# Nanobody designs against ketohydroxyglutarate aldolase

The target was ketohydroxyglutarate aldolase from Cyanophyceae.

Target sequence: MANVQVTVSVADDHLDRLLEVAEDLQEHGMKIDQVMDQVGIVTGSCPSGDLPALRRVPGVEHVESAQTFHLSPPHSKIQ

Starting nanobody, numbered sequentially along the chain: EVQLVESGGGLVQAGGSLRLSCAASGFLVAVATMGWYRQAPGKQRVVVASIDVRGTTDYPDSVKGRFTISRDNAKNTVYLQMNSLKPEDTAVYYCAHRLRFPREPDHWGQGTQVTVSS

Predicted structure:
Amino acid sequence: MANVQVTVSVADDHLDRLLEVAEDLQEHGMKIDQVMDQVGIVTGSCPSGDLPALRRVPGVEHVESAQTFHLSPPHSKIQ
Amino acid sequence: EVQLVESGGGLVQAGGSLRLSCAASGFLVAVATMGWYRQAPGKQRVVVASIDVRGTTDYPDSVKGRFTISRDNAKNTVYLQMNSLKPEDTAVYYCAHRLRFPREPDHWGQGTQVTVSS
Repeated sequence: MANVQVTVSVADDHLDRLLEVAEDLQEHGMKIDQVMDQVGIVTGSCPSGDLPALRRVPGVEHVESAQTFHLSPPHSKIQ
Repeated sequence: EVQLVESGGGLVQAGGSLRLSCAASGFLVAVATMGWYRQAPGKQRVVVASIDVRGTTDYPDSVKGRFTISRDNAKNTVYLQMNSLKPEDTAVYYCAHRLRFPREPDHWGQGTQVTVSS
């Protein structure tokens, strides 16, 4: 099970409860690095298998994820 | 991994004060509901203080006005200031991550003994 970097955006109607959304994300396995309350973004990491649970947290609008890569993978492309 | 380490307990005379500390690692106390619990000999473990992510605190009547929970998010540490201690406050005190939903806390520390003599 690989850890992935995640960026979570919080829905506009939950921005007044950003800390509670962040608490729920932490309870569902997210290791939080930063809560960016000016833009409603929570960053950190989680095991890749926990991504569906993060998407179901009330107030989460979007979960972006990326795996950590070595620079040598033969299929490295800008996306 | 989640770790909680309580410290600051000891022997104190009735009417005295103690400050307990709970150093947390593996999660951020800034985005957690934290609690202090105590367990006296032969009794069940009960909550004596809680603090939510907004800083809202709650206490049972038995300690209200005497105990204060606080946290230092930069040190990832939770405190319990205990004033006007009574012999009935004698217990092992535990810090815990208190889930927002009604269920048992997931992680406990080893506890710190507080003994209040009359």

All structures and binding changes here were predicted by a computational model, and none was measured.

(1) The first design carried Arg54→Glu in CDR2 and Leu99→Asn in CDR3. Arg54 had formed a salt bridge with target Glu20, hydrogen-bonded to the Asp16 backbone and lain against Leu19 and Glu20, while Leu99 had rested on target Glu27. The pair was predicted to hurt binding greatly relative to the start. No reliable pose emerged, but a glutamate facing target Glu20 would probably turn attraction into repulsion.

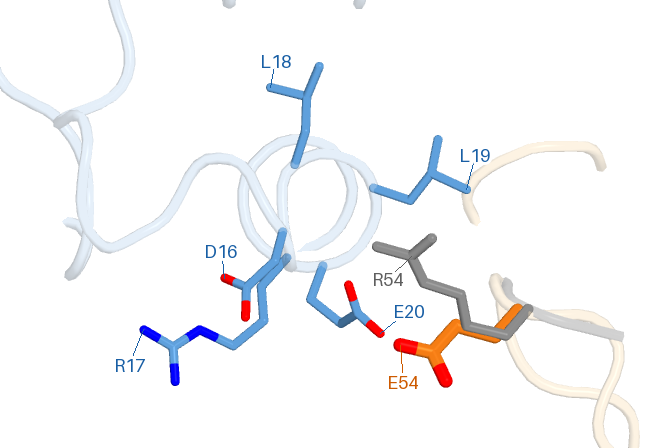
Arg54→Glu overlaid on the earlier pose, with the old side chain gray, the new one orange and target residues Asp16 to Glu20 blue. Each close-up shows one of several predicted models, with close polar atoms joined by dashes; some don't hold up in repeat predictions, and the text doesn't count them.

(2) Phe101→Lys replaced a CDR3 ring that had only grazed target Asp24 and Glu27. The resulting binder was predicted to be about as tight as the current lead, still the starting design, and the mutation was not kept. Lys101 made no lasting target contact, which suggested that a positive charge gained little merely by being near acidic residues.

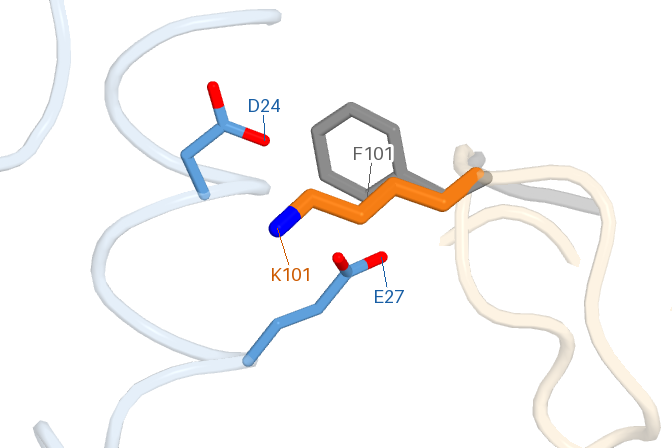
Phe101→Lys with target Asp24 and Glu27.

(3) Val31→Ala in CDR1 was combined with Leu99→Ala. Val31 had sat against target Ala22 and made a backbone hydrogen bond to Gln26, and Leu99 had touched target Glu27. Our model estimated that the pair diminished binding compared with the current lead. The pose was uncertain. Both mutations removed nonpolar surface and may have loosened the packing, though their effects could not be separated.

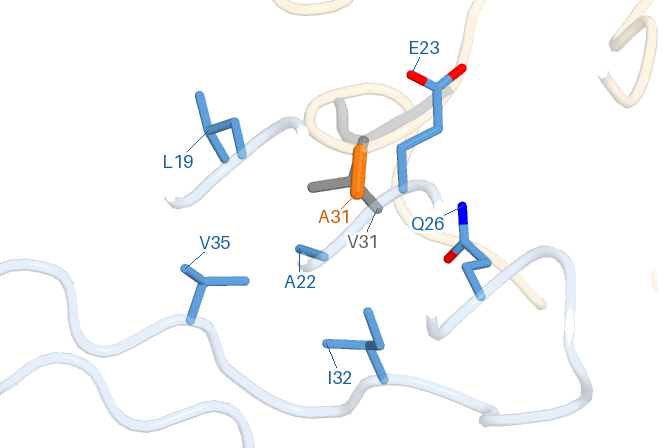
Val31→Ala with target residues including Leu19, Ala22, Ile32 and Val35.

(4) Phe27→His altered a CDR1 residue that had only brushed target Gln26. With this mutation, the design was predicted to rank far below the current lead as a binder. It could not be placed with confidence, and so light a contact did not explain the loss. The phenyl ring may have supported the shape of CDR1 in a way that the more polar histidine could not.

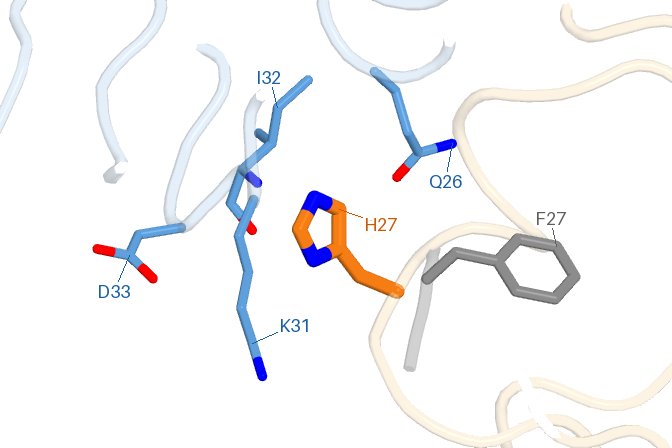
Phe27→His overlaid on the earlier pose, with target Gln26, Lys31, Ile32 and Asp33.

(5) Thr33→His in CDR1 came with Arg54→Leu. Thr33 had hydrogen-bonded to target Glu23 through both backbone and side chain, and Arg54 had engaged target Asp16, Leu19 and Glu20. The change was computed to hurt binding severely against the current lead. No dependable pose was found. Leucine could not form a salt bridge, and histidine was probably too bulky to stand in for the threonine hydroxyl, so either could have been responsible.

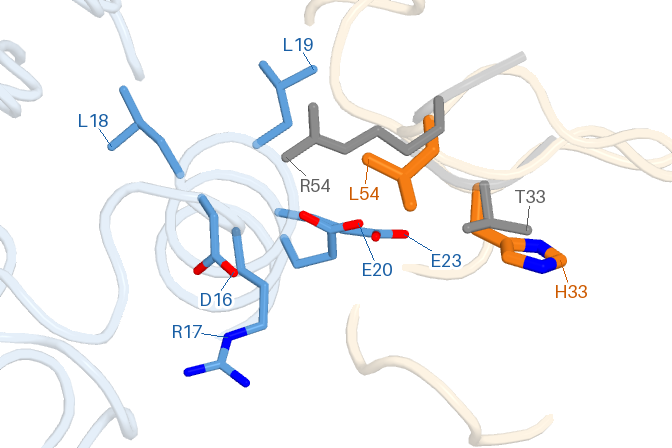
Arg54→Leu and Thr33→His overlaid on the earlier pose, with target Asp16 to Glu20 and Glu23.

(6) Phe27→Asn and Val31→Arg both fell in CDR1, where Phe27 had skimmed target Gln26 and Val31 had contacted target Ala22 and Gln26. The result was modelled as a far looser binder than the current lead. Its contacts were unresolved. A long, charged arginine plausibly fitted poorly beside target Ala22, and losing the Phe27 ring had already appeared costly in design 4.

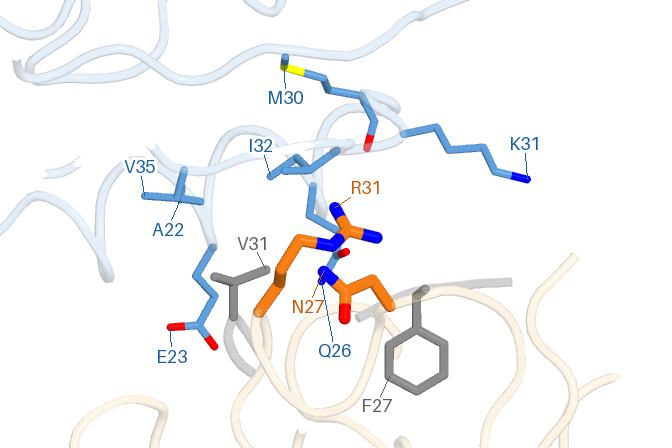
Val31→Arg and Phe27→Asn overlaid on the earlier pose, with target residues including Ala22, Gln26 and Ile32.

(7) Arg100→Asn changed a CDR3 residue lying along a target helix. The arginine had formed salt bridges with target Glu23 and Asp24, hydrogen-bonded to the Glu20 backbone and used its own backbone to bond to Glu27. Our model estimated that the mutation sharply diminished binding relative to the current lead. No trustworthy pose resulted. Short, neutral asparagine presumably lacked the reach and charge for this acidic face.

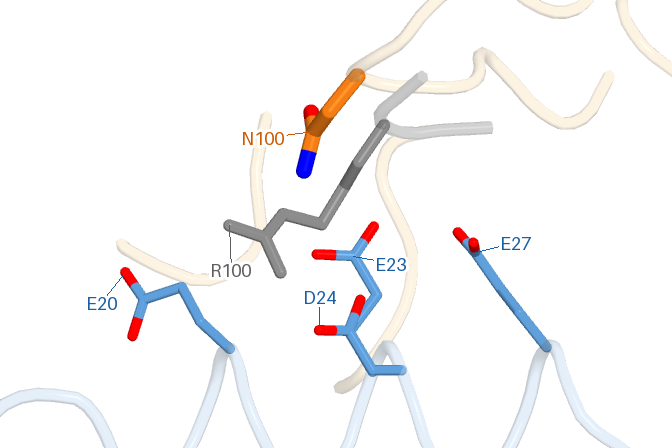
Arg100→Asn overlaid on the earlier pose, with target Glu20, Glu23, Asp24 and Glu27.

(8) Leu99→Val shortened the side chain that had leaned on target Glu27. With valine there, the design was expected to rank below the current lead as a binder. Its placement was uncertain. Valine branches next to the backbone, which may have disturbed the loop beside the binder's Arg100.

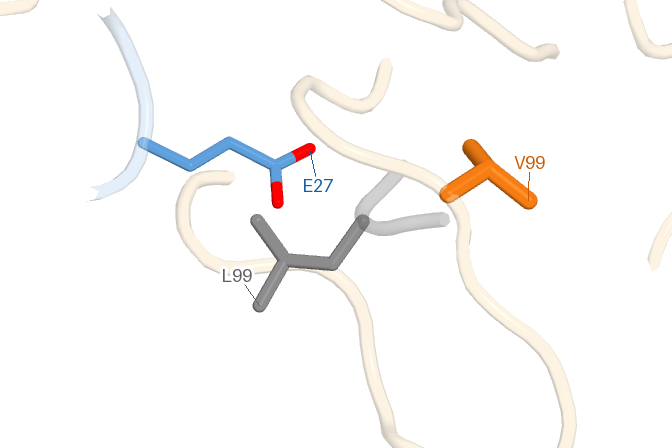
Leu99→Val overlaid on the earlier pose, with target Glu27.

(9) Arg100→His replaced the arginine that had paired with target Glu23 and Asp24. The mutation was predicted to hurt binding compared with the current lead. No firm contacts could be assigned. Histidine is shorter than arginine and mostly uncharged at neutral pH, so it probably could not maintain the salt bridges, although it cost less than asparagine had.

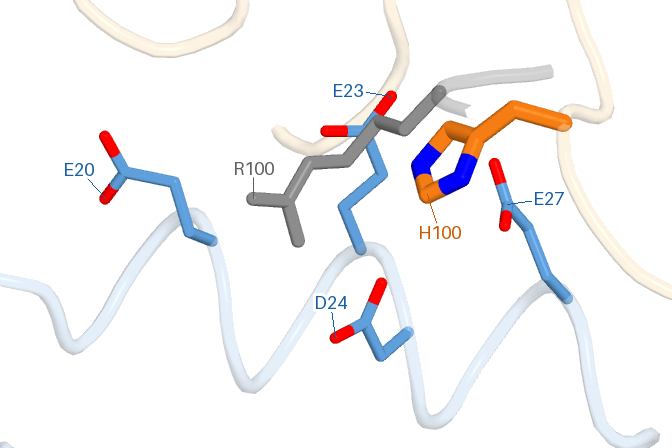
Arg100→His with target Glu20, Glu23, Asp24 and Glu27.

(10) Phe27→Ser was paired with Arg100→Asn. Phe27 had lightly touched target Gln26, while Arg100 had spanned the target's acidic residues from Glu20 to Glu27. This binder was computed to be much looser than the current lead. It had no reliable pose. Arg100→Asn alone had produced a large loss, so little could be learned about the serine.

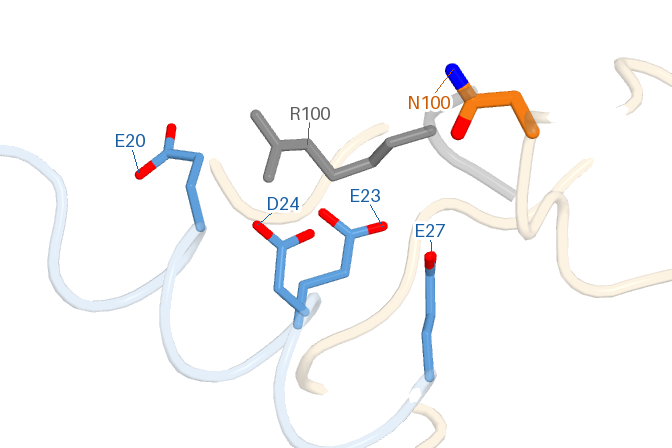
Arg100→Asn overlaid on the earlier pose, beside target Glu20, Glu23, Asp24 and Glu27.

(11) Val31→Phe came with Leu99→His. Val31 had touched target Ala22 and bonded through its backbone to Gln26, and Leu99 had rested on target Glu27. Our model estimated that the pair boosted binding, and this design became the current lead. Phe31 kept the backbone bond and nestled against target Leu19, Ala22, Ile32 and Val35, while His99 only grazed target Glu27. Fuller coverage of this hydrophobic patch between helix and strand was the likely reason, although neither mutation was tested alone.

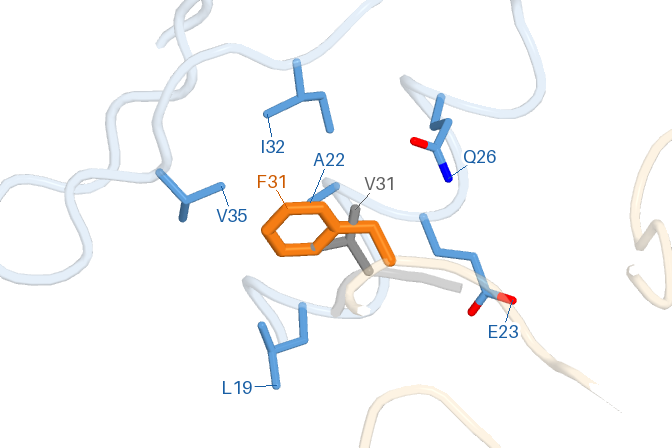
Val31→Phe with target Leu19, Ala22, Glu23, Gln26, Ile32 and Val35.

(12) Leu28→Glu and Phe31→Leu were made in CDR1 of design 11. Both old residues had made backbone hydrogen bonds to target Gln26, and Phe31 had covered the hydrophobic patch. With these mutations, the binder was predicted to rank far below the current lead. The pose was unresolved. Leucine may have filled the patch less well, and glutamate brought negative charge toward an already acidic target.

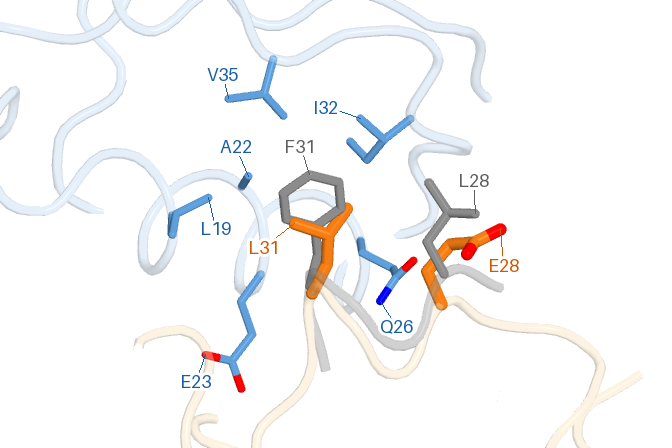
Phe31→Leu and Leu28→Glu with target residues including Leu19, Ala22, Gln26 and Ile32.

(13) Val53→His in CDR2 was combined with Phe101→Leu. Val53 had fitted against target Leu19, Glu20 and Glu23. In the current lead, Phe101 had lain on target His28 and made a backbone hydrogen bond to Glu27. The change was predicted to hurt binding badly. No convincing pose emerged. Histidine may have crowded the helix where the compact valine had sat, but a contribution from Leu101 could not be excluded.

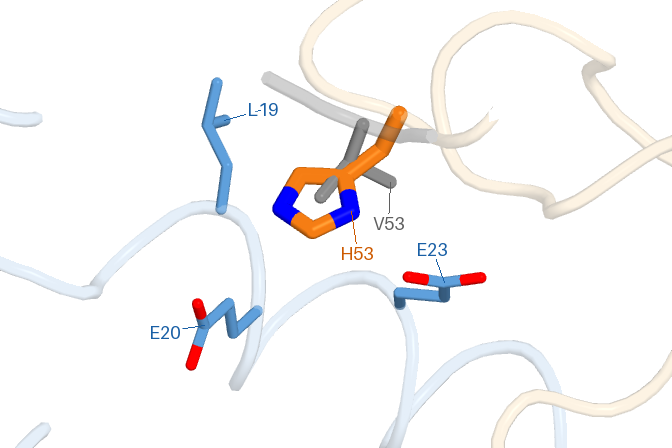
Val53→His with target Leu19, Glu20 and Glu23.

(14) Arg98→Leu removed a CDR3 charge that had made only glancing contact with target Glu27. The resulting binder was modelled as tighter than the current lead and replaced it, carrying Phe31 and His99 forward. Leu98 merely brushed target Glu23 and Glu27. Nearby, Arg100 gained packing against target Glu20, while Phe101 lost its hydrogen bond to target Glu27 and its packing against His28. The leucine's own contacts did not explain the gain, which may have come from CDR3 settling differently.

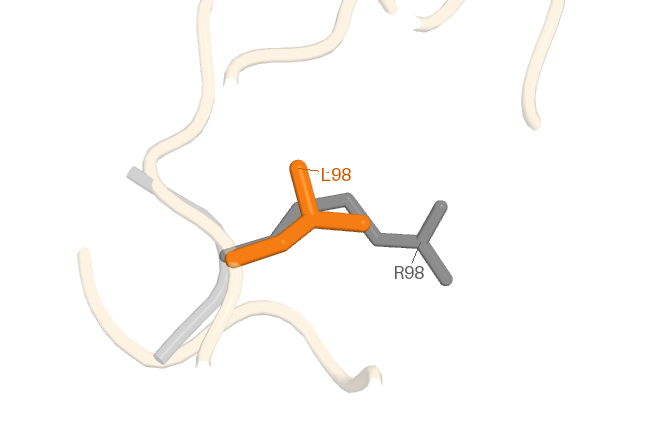
Arg98→Leu, with no target residue near enough to be drawn.

(15) Val53→His and Arg54→Val changed neighbours in CDR2. Val53 had touched target Leu19, Glu20 and Glu23, and Arg54 had bonded to target Glu20 and the Asp16 backbone. Our model estimated that the pair greatly diminished binding relative to the current lead. The new contacts were uncertain. Valine could supply neither the arginine's charge nor its side-chain hydrogen bonding, and histidine may again have been too large.

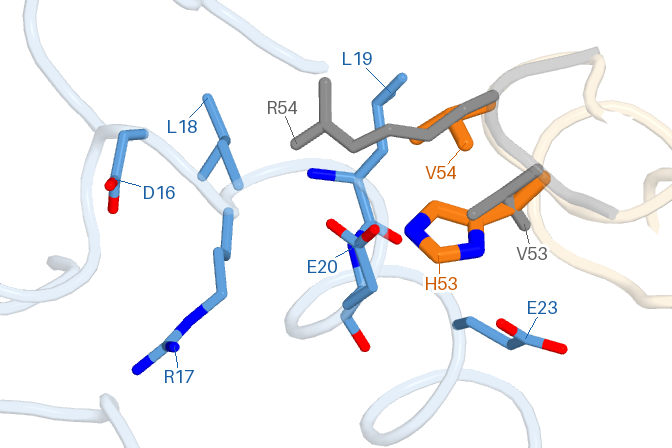
Val53→His and Arg54→Val overlaid on the earlier pose, with target Asp16 to Glu20 and Glu23.

(16) His99→Leu, a return to the starting residue, came with Pro102→Thr in CDR3. His99 had skimmed target Glu27, and Pro102 had made no persistent target contact. With both mutations, the binder was predicted to rank above the current lead, and it took over that place. Leu99 also just skimmed target Glu27, and Thr102 had no stable partner on the target, so the contacts left the gain unexplained. Replacing proline may have relaxed the loop, or leucine may have suited it better than histidine.

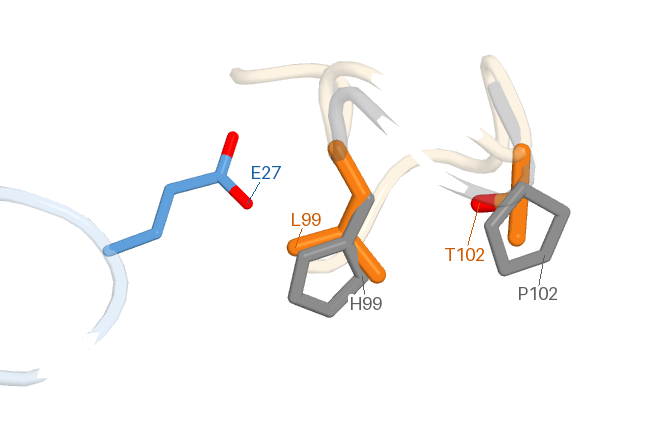
His99→Leu and Pro102→Thr with target Glu27.

(17) Leu28→Met and Ala32→Ile were made in CDR1 of design 16. Leu28 had rested on target Ile32 and bonded through its backbone to Gln26, while Ala32 had lightly touched target Glu23 and Gln26. The change was computed to hurt binding severely against the current lead. No dependable pose was found. Isoleucine may not have fitted the alanine's space, or the flexible methionine may have packed less well.

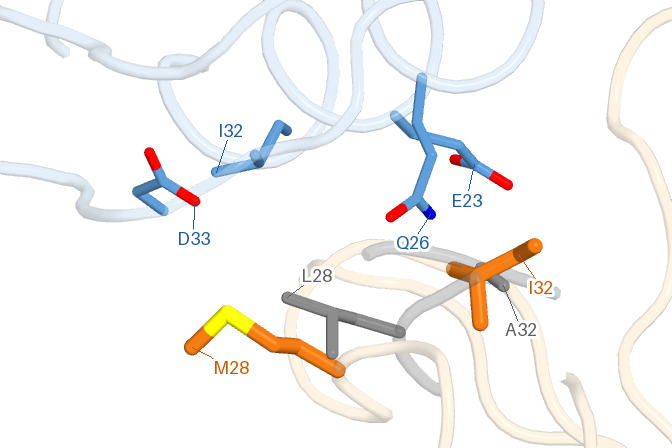
Leu28→Met and Ala32→Ile with target Glu23, Gln26, Ile32 and Asp33.

(18) Arg100→Ile replaced a residue that, in the current lead, had lain along target Glu20 and Glu23, formed a salt bridge with Asp24 and made a backbone hydrogen bond to Glu27. The result was predicted to be a far looser binder. Its pose was uncertain. Together with the asparagine and histidine designs, this suggested that the position needed both length and positive charge, for which hydrophobic bulk was no substitute.

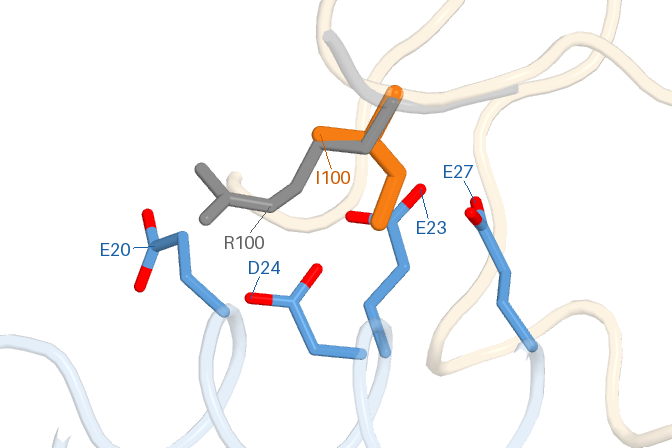
Arg100→Ile overlaid on the earlier pose, with target Glu20, Glu23, Asp24 and Glu27.

(19) Arg54→Gly removed the side chain that had paired with target Glu20, touched Leu19 and hydrogen-bonded to the Asp16 backbone. Our model estimated that this sharply diminished binding compared with the current lead. Gly54 kept no consistent target contact, and the binder shifted position. As the only mutation of Arg54 tested alone, it was the clearest sign that the arginine anchored CDR2, although glycine's flexibility may have added to the loss.

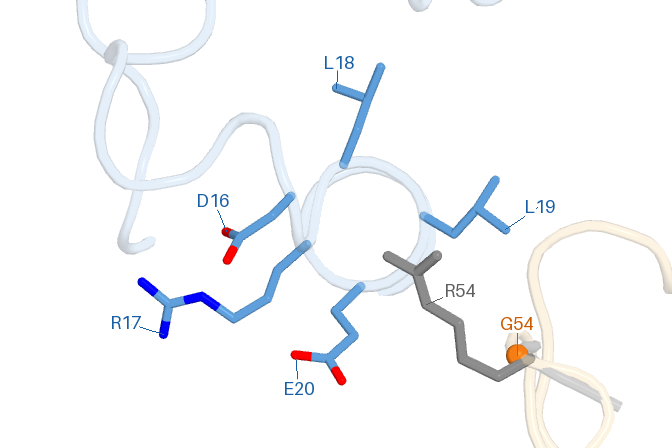
Arg54→Gly with target Asp16 to Glu20.

The best design overall was design 16, which differed from the start by Val31→Phe, Arg98→Leu and Pro102→Thr. It was predicted to bind far better than the starting nanobody, and its interface was modelled with confidence.

Final sequence: EVQLVESGGGLVQAGGSLRLSCAASGFLVAFATMGWYRQAPGKQRVVVASIDVRGTTDYPDSVKGRFTISRDNAKNTVYLQMNSLKPEDTAVYYCAHLLRFTREPDHWGQGTQVTVSS

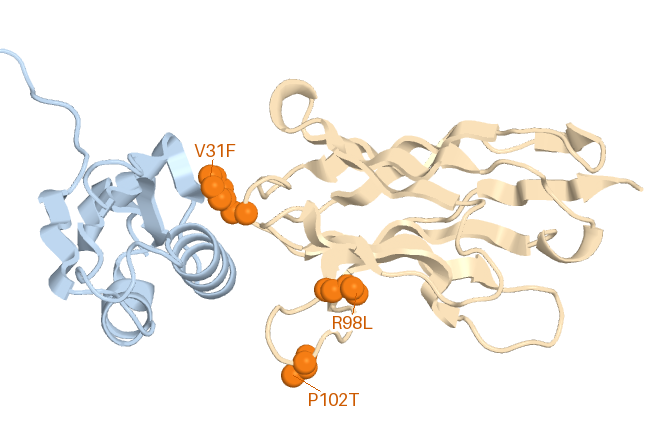
The whole final complex, with the target pale blue, the binder pale orange and the side chains that differed from the start as orange spheres.

The predictions favored a binder that met the target's acidic helix with long, positive side chains. Arg54 engaged target Glu20 and the Asp16 backbone, and Arg100 lay along target Glu20 and Glu23 and paired with Asp24. Every design that replaced either arginine ranked lower. Charge appeared useful only where it was well placed, since adding Lys101 was neutral and exchanging Arg98 for leucine helped. Along the same helix, the compact Val53 fitted against target Leu19, Glu20 and Glu23, the small, polar Thr33 hydrogen-bonded to target Glu23, and His97, which was never varied, rested on target Glu27.

In CDR1, the predictions favored hydrophobic side chains. The aromatic Phe31 covered target Leu19, Ala22, Ile32 and Val35, Leu28 touched target Ile32, and both made backbone hydrogen bonds to target Gln26, against which Phe27 also lay. In CDR3, Leu98, Leu99 and Thr102 were the preferred combination despite little direct contact.

The predictions argued against giving up either anchoring arginine, putting a polar residue in place of Phe27, or using valine at binder position 99. On the weaker evidence of paired mutations, they also disfavored glutamate at binder position 28, alanine, leucine or arginine at 31, and bulkier side chains at 32, 33 and 53.